# Mutations in an antibody Fv against a T9SS type A sorting domain

The starting design was an antibody Fv that sat with its CDR-H3 loop along the C-terminal strand of the target, a T9SS type A sorting domain-containing protein from Bacteroidota.

Target sequence: MITIYLPLQFNSSNFEIKIFDLNGRLVIDEIHKSRNGKIDMTGLDKLEAAPYFIRITHKDSKATIQKKLVKY

Starting design: VH: EVQLVESGGGVVQPGGSLRLSCAASGFTFSRSTSHWVRQAPGKGLEWVSVISFDRGTTYYADSVKGRFSISRDDSKNSLYLQMNSLRTEDTALYYCAKQKYKKYGKFVIVDGALDVWGQGTTVTVSS VL: QSVLTQPPSASGTPGQRVTISCSGSSSNLSRNGVNWYQQLPGTAPKLLIYSSFFRPSGVPDRFSGSKSGTSASLAISGLQSEDEADYYCAAAANKNSWVFGGGTKLTVL

A model of the two together, with the target as the first chain:
């Protein structure tokens, strides 16, 4: 499980969570609703050990951030 | 208790070389992406270089590319900057800094922010 | 060429609210969060704001950040004399590089 923290103004909002490998291939595409200023993601253990990019998009405003995610 | 301590600064002539070191303590250095950032006297902050924790991949500012080499030794909790072909415009206070990260079992999420900085080591390039 | 633009100076009196702007581009602020650093005279930079909005532990809640499009802002409410410092915005940019704004010198009058 990983936790994504979100600004309070986006609490109880829907987010599009996309995870890409280093070649830009989409490997996870999920919709999550934020709760208590965060999103908890599970089911990622099946990803191969590698670096990834996680893109987080607030669906109503289209605001987007991207972070590096590394699985060992 | 989290610390980064730079050393190896000094006075060199143009064309000379110098090797900076940064000793890390109080955190898992091997899970941390590390940077060098410099500040010329009376000037702002300038990013110099980064080395990733996961594959040791290195990137450099255009102003230093081909002259500087960043490296790390996880067994010694140490970061290094080899500076060659030094120029007067390389005169600065050199900081090491780490990227903010959060570990979740086998996962690491890396923020773009530099959350821990050393106090810097001074490099002066002068005839 | 990745650039973050800040005003060179700002000022306020104790108790006031001051904002410092940071203007970027699609190559930095559109995809990455903005970070803010405080540099007190003679000291190393200290992280104030990460991911545009969040304070690290130990940073007072009178410091806040915002971002809209390619523009970002640092706000300091309840201004105090110890807030007199240089403030830098920063972001990751294309090709795993980092960029700092030119800095804003805040004077507390």
């Amino acid at each position: 499980m990983i936790t994504i923290y979100l600004p309070l103004q986006f609490n109880s909002s829907n987010f599009e969570i996309k995870i890409f490998d280093l070649n830009g291939r989409l490997v996870i595409d999920e919709i999550h609703k934020s709760r208590n200023g965060k999103i908890d993601m599970t089911g990622l253990d099946k990803l191969e050990a590698a670096p990834y990019f996680i893109r987080i998009t607030h669906k109503d405003s289209k605001a987007t951030i991207q972070k590096k995610l590394v699985k060992y | 208790e989290v610390q980064l301590v730079e050393s190896g600064g000094g006075v060199v002539q143009p064309g000379g070389s110098l090797r900076l070191s940064c000793a890390a303590s109080g955190f898992t250095f091997s899970r941390s992406t590390s940077h060098w950032v410099r500040q010329a006297p009376g000037k702002g902050l300038e990013w110099v270089s980064v080395i990733s924790f996961d594959r040791g991949t290195t990137y450099y500012a255009d102003s230093v590319k081909g002259r500087f080499s960043i490296s790390r030794d996880d067994s010694k909790n140490s970061l290094y900057l080899q500076m060659n072909s030094l120029r007067t415009e390389d005169t600065a206070l050199y900081y090491c800094a780490k990227q903010k990260y959060k570990k979740y079992g086998k996962f690491v999420i890396v923020d773009g922010a530099l959350d821990v900085w050393g106090q810097g080591t001074t490099v002066t390039v002068s005839s | 060429q990745s650039v973050l633009t800040q005003p060179p100076s700002a000022s306020g009196t104790p108790g006031q609210r001051v904002t410092i702007s940071c203007s970027g581009s699609s190559s930095n602020l559109s995809r990455n969060g903005v970070n803010w650093y405080q540099q007190l005279p003679g000291t190393a930079p200290k992280l104030l704001i990460y991911s545009s909005f969040f304070r690290p532990s130990g940073v007072p809640d009178r410091f806040s950040g915002s971002k809209s499009g390619t523009s970002a802002s640092l706000a300091i409410s309840g201004l105090q004399s110890e807030d007199e410092a240089d403030y830098y915005c920063a972001a990751a940019a294309n090709k795993n590089s980092w960029v700092f704004g030119g800095g804003t010198k805040l004077t507390v009058l």

All structures here were modeled, and every outcome is a prediction drawn from them, not a measurement. Numbering is sequential along each chain.

In CDR-H3, heavy-chain Lys106, Val108 and Val110 made backbone hydrogen bonds with target Tyr72, Val70 and Lys68. Between them, Phe107 and Ile109 rested on a largely nonpolar patch around target Ile2. Heavy-chain Asp54 and Asp111 formed salt bridges with target Lys68 and Lys67, respectively, while light-chain Phe53 and Phe54 covered the region around target Pro7. Each trial was compared with the incumbent, the best design up to that point.

## Trial 1: glutamate in place of heavy-chain Asp54, arginine in place of heavy-chain Tyr104, tryptophan in place of light-chain Phe54

These mutations were predicted to be tolerated, and the incumbent stayed. Heavy-chain Glu54 preserved the salt bridge to target Lys68. Arg104 gave up the tyrosine's packing and hydrogen bond at target Ile2 and Thr3, while light-chain Trp54 added a hydrogen bond to the target Tyr5 backbone and reached Ile65. Gains and losses may have canceled.

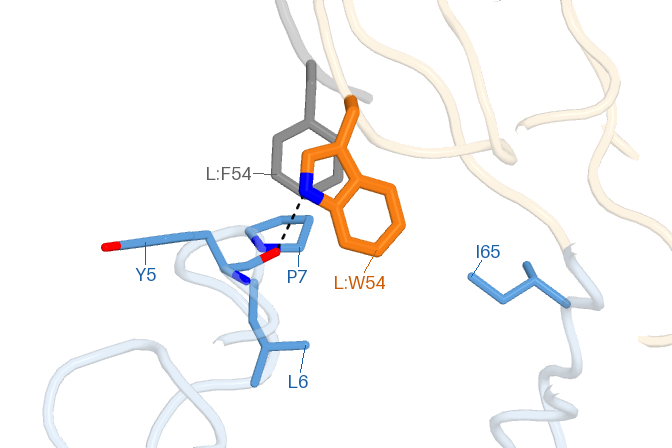
Tryptophan in place of light-chain Phe54 beside target Tyr5, Leu6, Pro7 and Ile65, with the old side chain gray, the new orange and target residues blue. Each close-up shows one of several predicted models, with close polar atoms joined by dashes; a bond that most other predictions lack is treated as absent in the text.

## Trial 2: methionine in place of heavy-chain Arg31, phenylalanine in place of Asp54, glutamate in place of Ile109

The variant ranked worse. Heavy-chain Met31 still touched target Tyr72, and Phe54 exchanged the Lys68 salt bridge for packing against target Ala50 and Pro51. Heavy-chain Glu109 paired with target Lys67 but left Ile2, and a charge beside that nonpolar patch may have been costly.

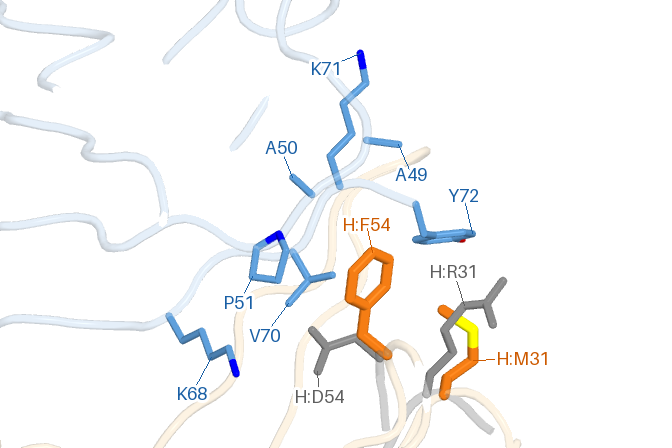
Heavy-chain Phe54 and Met31 near target Pro51, Val70 and Tyr72.

## Trial 3: isoleucine in place of heavy-chain Tyr104, tyrosine in place of Ile109, isoleucine in place of light-chain Phe53

This combination was predicted to be severely damaging. The original side chains had covered target Ile2, Thr3, Lys67 and Pro7. The variant could not be placed reliably on the target, so contacts could not explain the loss.

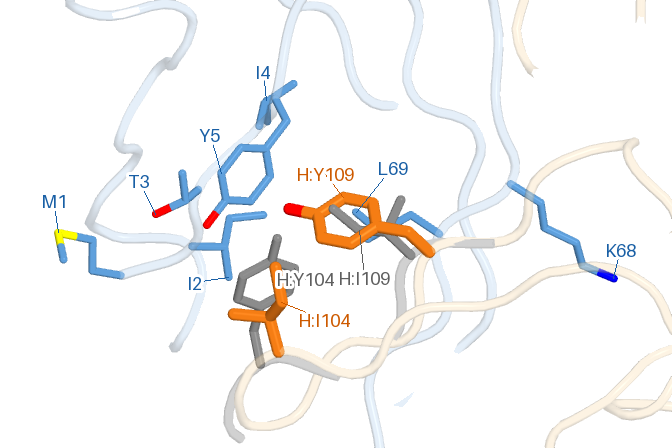
Heavy-chain Tyr109 and Ile104 with target Ile2, Thr3 and Leu69.

## Trial 4: leucine in place of heavy-chain Arg31, arginine in place of Thr57, phenylalanine in place of Val110

Together these were predicted to strengthen binding, and the variant became the incumbent. Heavy-chain Leu31 kept the contact with target Tyr72, Arg57 only grazed the target, and Phe110 retained the backbone bond to target Lys68. Heavy-chain Ile109 now also reached target Leu69. Closer nonpolar packing may have helped, but these small shifts identified no single cause.

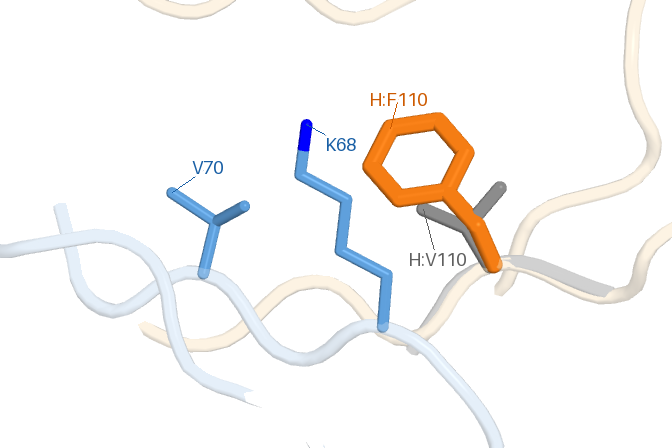
Heavy-chain Phe110 beside target Lys68 and Val70.

## Trial 5: tyrosine in place of heavy-chain Arg57, leucine in place of Ile109, tyrosine in place of Asp111

Binding was predicted to weaken. Heavy-chain Tyr57 remained peripheral, and Leu109 lost touch with target Ile2. Heavy-chain Tyr111 lay against target Lys67 but could not pair with its charge, and the bridge from heavy-chain Asp54 to target Lys68 also disappeared. Leaving both lysines without acidic partners was a plausible cost.

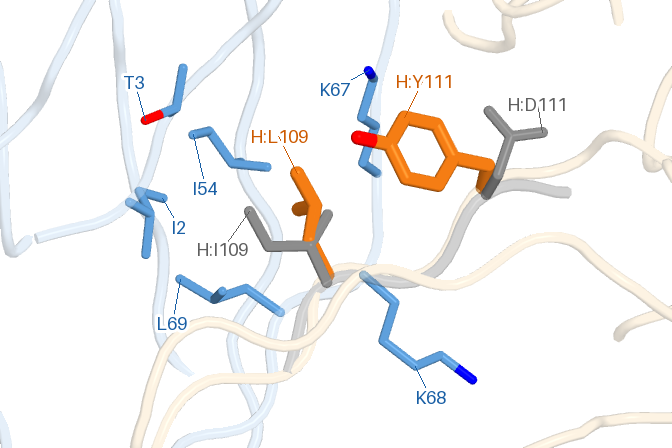
Heavy-chain Leu109 and Tyr111 with target Ile2, Lys67 and Leu69.

## Trial 6: tyrosine in place of heavy-chain Lys106, threonine in place of Ile109, glutamine in place of Asp111

The design ranked far worse. No dependable binding arrangement emerged, leaving the cause uncertain. Threonine offered less nonpolar surface for target Ile2 and Leu69, and glutamine lacked the charge that had paired with target Lys67.

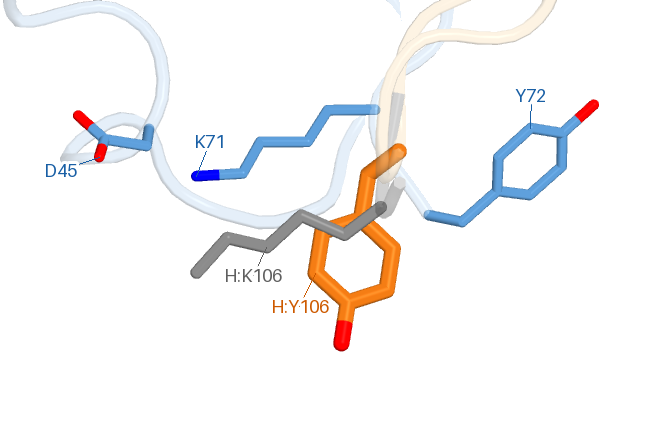
Heavy-chain Tyr106 with target Asp45, Lys71 and Tyr72.

## Trial 7: serine in place of heavy-chain Leu31, phenylalanine in place of Tyr104, glycine in place of light-chain Arg31

These mutations were predicted to be damaging. Heavy-chain Ser31 gained a hydrogen bond to target Tyr72. Heavy-chain Phe104 kept its packing but, lacking a hydroxyl, lost the bond to the target Thr3 backbone. Light-chain Gly31 relieved a like-charge approach to target Arg55 yet lost the backbone bond to Gln66, perhaps through added flexibility.

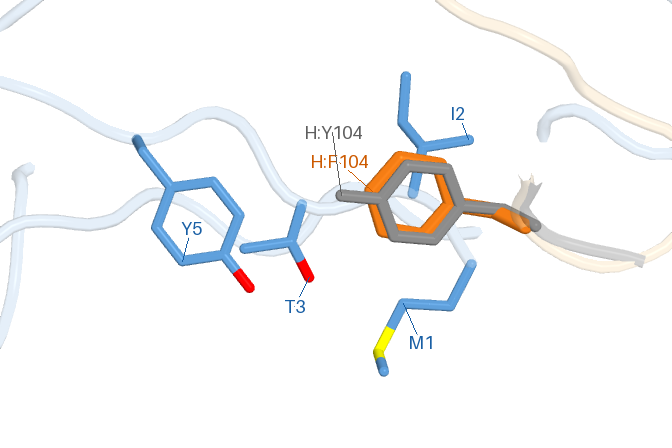
Heavy-chain Phe104 near target Ile2 and Thr3.

## Trial 8: tyrosine in place of heavy-chain Ser52, tyrosine in place of Asp54, leucine in place of Phe107

The set was predicted to be tolerated, without displacing the incumbent. Heavy-chain Tyr52 leaned on target Lys68, and Tyr54 traded the salt bridge for packing on target Ala50 and Pro51. The smaller heavy-chain Leu107 kept target Leu44, Leu69 and Lys71 but lost Ile2, possibly offsetting the added packing.

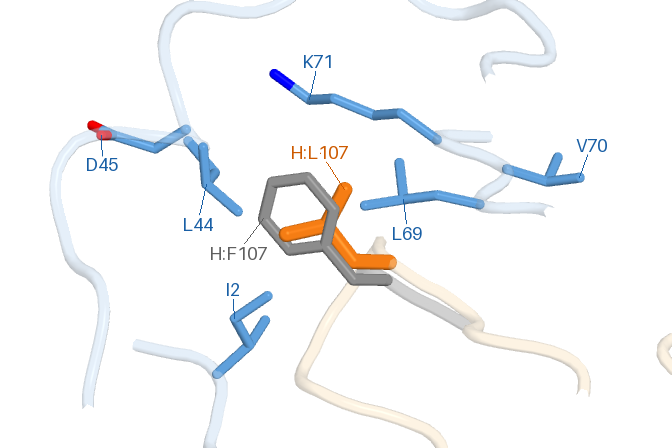
Heavy-chain Leu107 among target Ile2, Leu44, Leu69 and Lys71.

## Trial 9: tyrosine in place of heavy-chain Asp54, isoleucine in place of Phe107, tyrosine in place of light-chain Phe53

This variant was predicted to be advantageous and became the incumbent. Heavy-chain Tyr54 again covered target Ala50, Pro51 and Val70, now also hydrogen-bonding to the Ala49 backbone. Heavy-chain Ile107 preserved the phenylalanine's contacts, including target Ile2, and light-chain Tyr53 stayed on target Pro7. The new bond and the retained Ile2 contact may explain the contrast with trial 8.

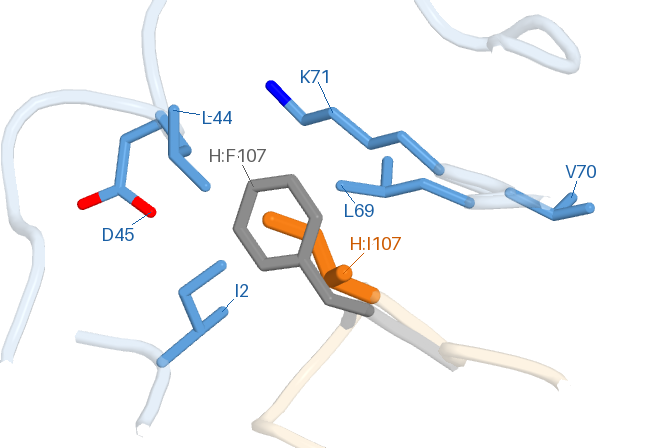
Heavy-chain Ile107 among target Ile2, Leu44, Leu69 and Lys71.

## Trial 10: methionine in place of heavy-chain Tyr104, tryptophan in place of Ile109, tryptophan in place of light-chain Phe54

Predicted binding weakened sharply. Heavy-chain Met104 lost the hydrogen bond to target Thr3, while light-chain Trp54 kept the existing contacts. Heavy-chain Trp109 reached further, to target Ile4, Ile54 and Ile56. That added contact did not rescue the design, and the bulky ring may have strained the fit.

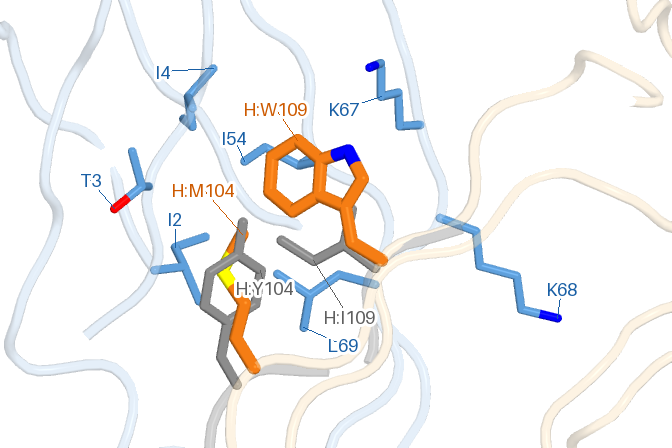
Heavy-chain Trp109 and Met104 with target Ile2, Thr3, Ile4 and Ile54.

## Trial 11: phenylalanine in place of heavy-chain Val108, leucine in place of Ile109, glutamine in place of light-chain Arg31

The result ranked worse than the incumbent. Heavy-chain Phe108 and light-chain Gln31 kept their backbone bonds but stopped packing against target Tyr72 and Arg55, respectively. Heavy-chain Leu109 lost target Ile2 and Leu69, suggesting that isoleucine's branching suited this patch better.

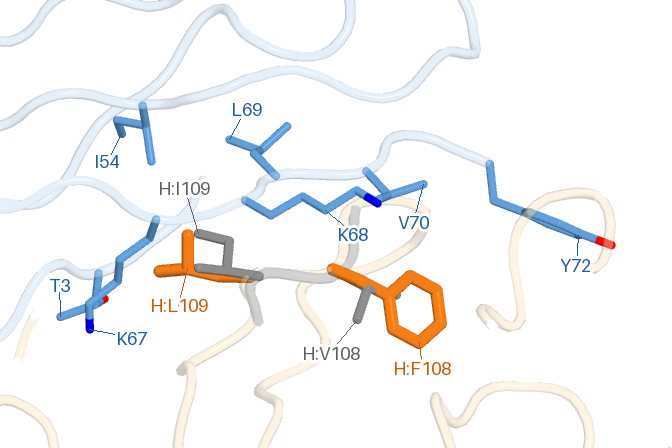
Heavy-chain Leu109 and Phe108 along target Lys67, Leu69, Val70 and Tyr72.

## Trial 12: arginine in place of heavy-chain Leu31, aspartate in place of Tyr54, glutamine in place of light-chain Tyr53

These changes were predicted to be strongly damaging. Heavy-chain Arg31 and light-chain Gln53 still met target Tyr72 and Pro7, but light-chain Phe54 slipped off target Tyr5. Heavy-chain Asp54 lost the tyrosine's packing and hydrogen bond without recovering its earlier salt bridge, which probably contributed.

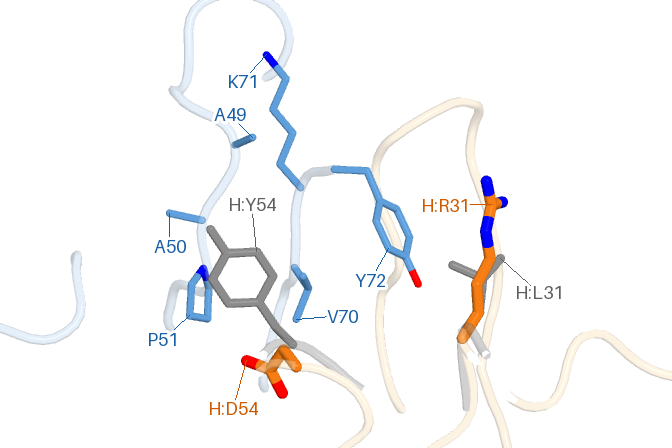
Heavy-chain Asp54 and Arg31 near target Ala49, Pro51 and Tyr72.

## Trial 13: leucine in place of heavy-chain Phe53, glycine in place of light-chain Ser51, phenylalanine in place of light-chain Tyr53

The mutations were predicted to weaken binding. Heavy-chain Leu53 no longer reached target Tyr72, and heavy-chain Tyr54 and Phe110 left target Val70. Light-chain Phe53 stayed on target Pro7, but Gly51 lost serine's hydrogen bond to target Lys67. Either the thinner packing or the missing bond could have mattered.

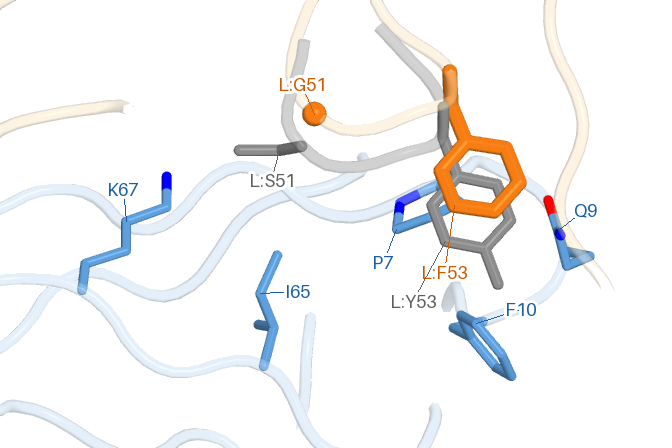
Light-chain Phe53 and Gly51 with target Pro7 and Lys67.

## Trial 14: tryptophan in place of heavy-chain Tyr54, Lys103 and Lys106

The triple mutant ranked much worse. Heavy-chain Trp54 retained only target Pro51, losing the Ala49 hydrogen bond. Heavy-chain Trp103 settled against target Tyr72, but Trp106 kept only its backbone bond there and heavy-chain Phe53 lost that contact. The large rings may have fitted poorly around the target's terminus.

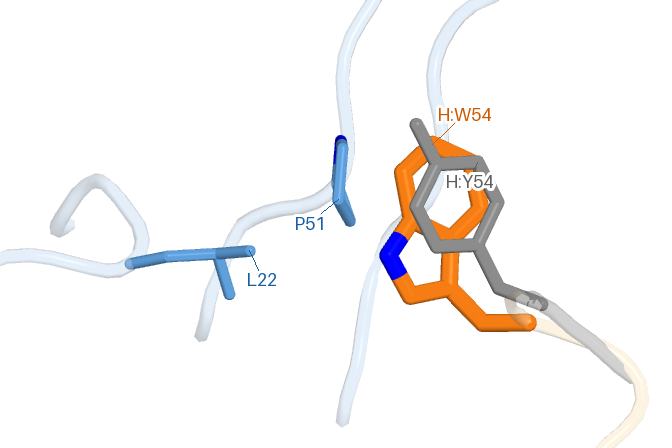
Heavy-chain Trp54 near target Leu22 and Pro51, with the old binder laid onto the new pose.

## Trial 15: glycine in place of heavy-chain Lys106, serine in place of light-chain Arg31 and Phe54

Shortening these side chains was predicted to be damaging. Heavy-chain Gly106 kept the backbone bond to target Tyr72 but not the packing. Light-chain Ser31 lost the bond to target Gln66, and Ser54 largely uncovered target Tyr5, Leu6 and Pro7, a surface that probably needed a broad nonpolar partner.

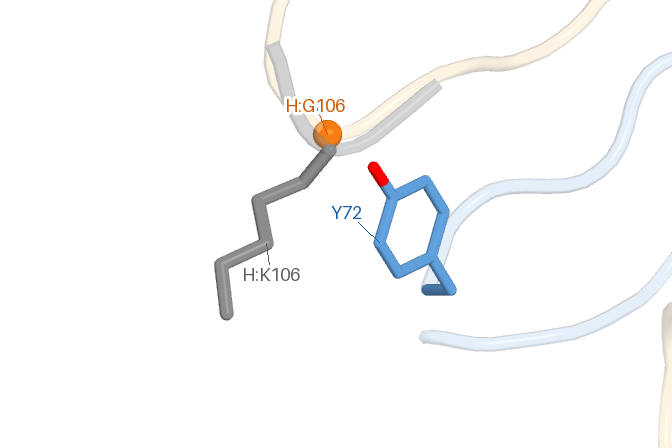
Heavy-chain Gly106 beside target Tyr72.

## Trial 16: lysine in place of heavy-chain Tyr54, phenylalanine in place of Lys102 and Tyr104

This design ranked worse. Heavy-chain Lys54 abandoned the patch around target Pro51, Phe102 merely brushed target Lys67, and Phe104 again lacked the bond to target Thr3. The light chain also lost its backbone bond to target Gln66, so the cost may have been spread across the interface.

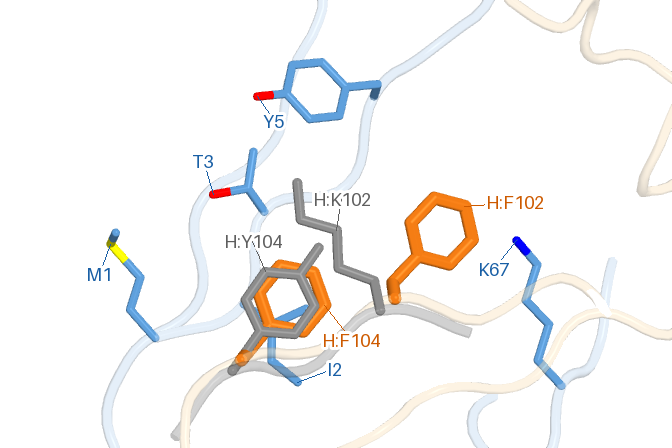
Heavy-chain Phe104 and Phe102 with target Ile2, Thr3 and Lys67.

## The final design and the target's preferences

The best design came from trial 9 and ranked better than the start, with a confidently modeled interface. It carried heavy-chain Leu31, Tyr54, Arg57, Ile107 and Phe110, and light-chain Tyr53.

Final design: VH: EVQLVESGGGVVQPGGSLRLSCAASGFTFSLSTSHWVRQAPGKGLEWVSVISFYRGRTYYADSVKGRFSISRDDSKNSLYLQMNSLRTEDTALYYCAKQKYKKYGKIVIFDGALDVWGQGTTVTVSS VL: QSVLTQPPSASGTPGQRVTISCSGSSSNLSRNGVNWYQQLPGTAPKLLIYSSYFRPSGVPDRFSGSKSGTSASLAISGLQSEDEADYYCAAAANKNSWVFGGGTKLTVL

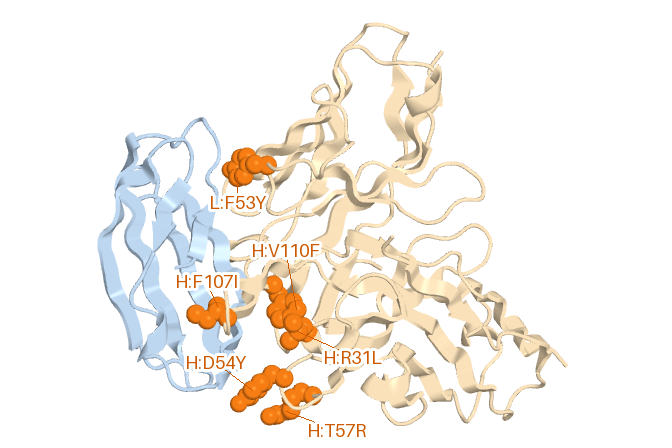
The final complex, with the target pale blue, the binder pale orange and side chains that differ from the start as orange spheres.

No mutation was tested alone, so these preferences are inferences. The predictions favored backbone pairing of heavy-chain positions 106, 108 and 110 with target Tyr72, Val70 and Lys68, with isoleucine at 107 and 109 covering the patch around target Ile2 and Leu69. Every variant replacing Ile109 ranked worse.

Around that core, they favored heavy-chain Tyr54, which combined packing on target Pro51 with a hydrogen bond to Ala49, and heavy-chain Phe53 against target Val70 and Tyr72. Heavy-chain Tyr104 suited target Thr3, although one variant tolerated arginine there. Heavy-chain Asp111 and light-chain Ser51 supplied polar partners for target Lys67, aromatic rings at light-chain 53 and 54 suited the surface around target Pro7, and light-chain Arg31 was best retained despite the nearby positive charge.

The predictions disfavored charged, polar or bulky residues at heavy-chain 109, large rings at 106, loss of the acid at 111, and tiny side chains at light-chain 31 and 54.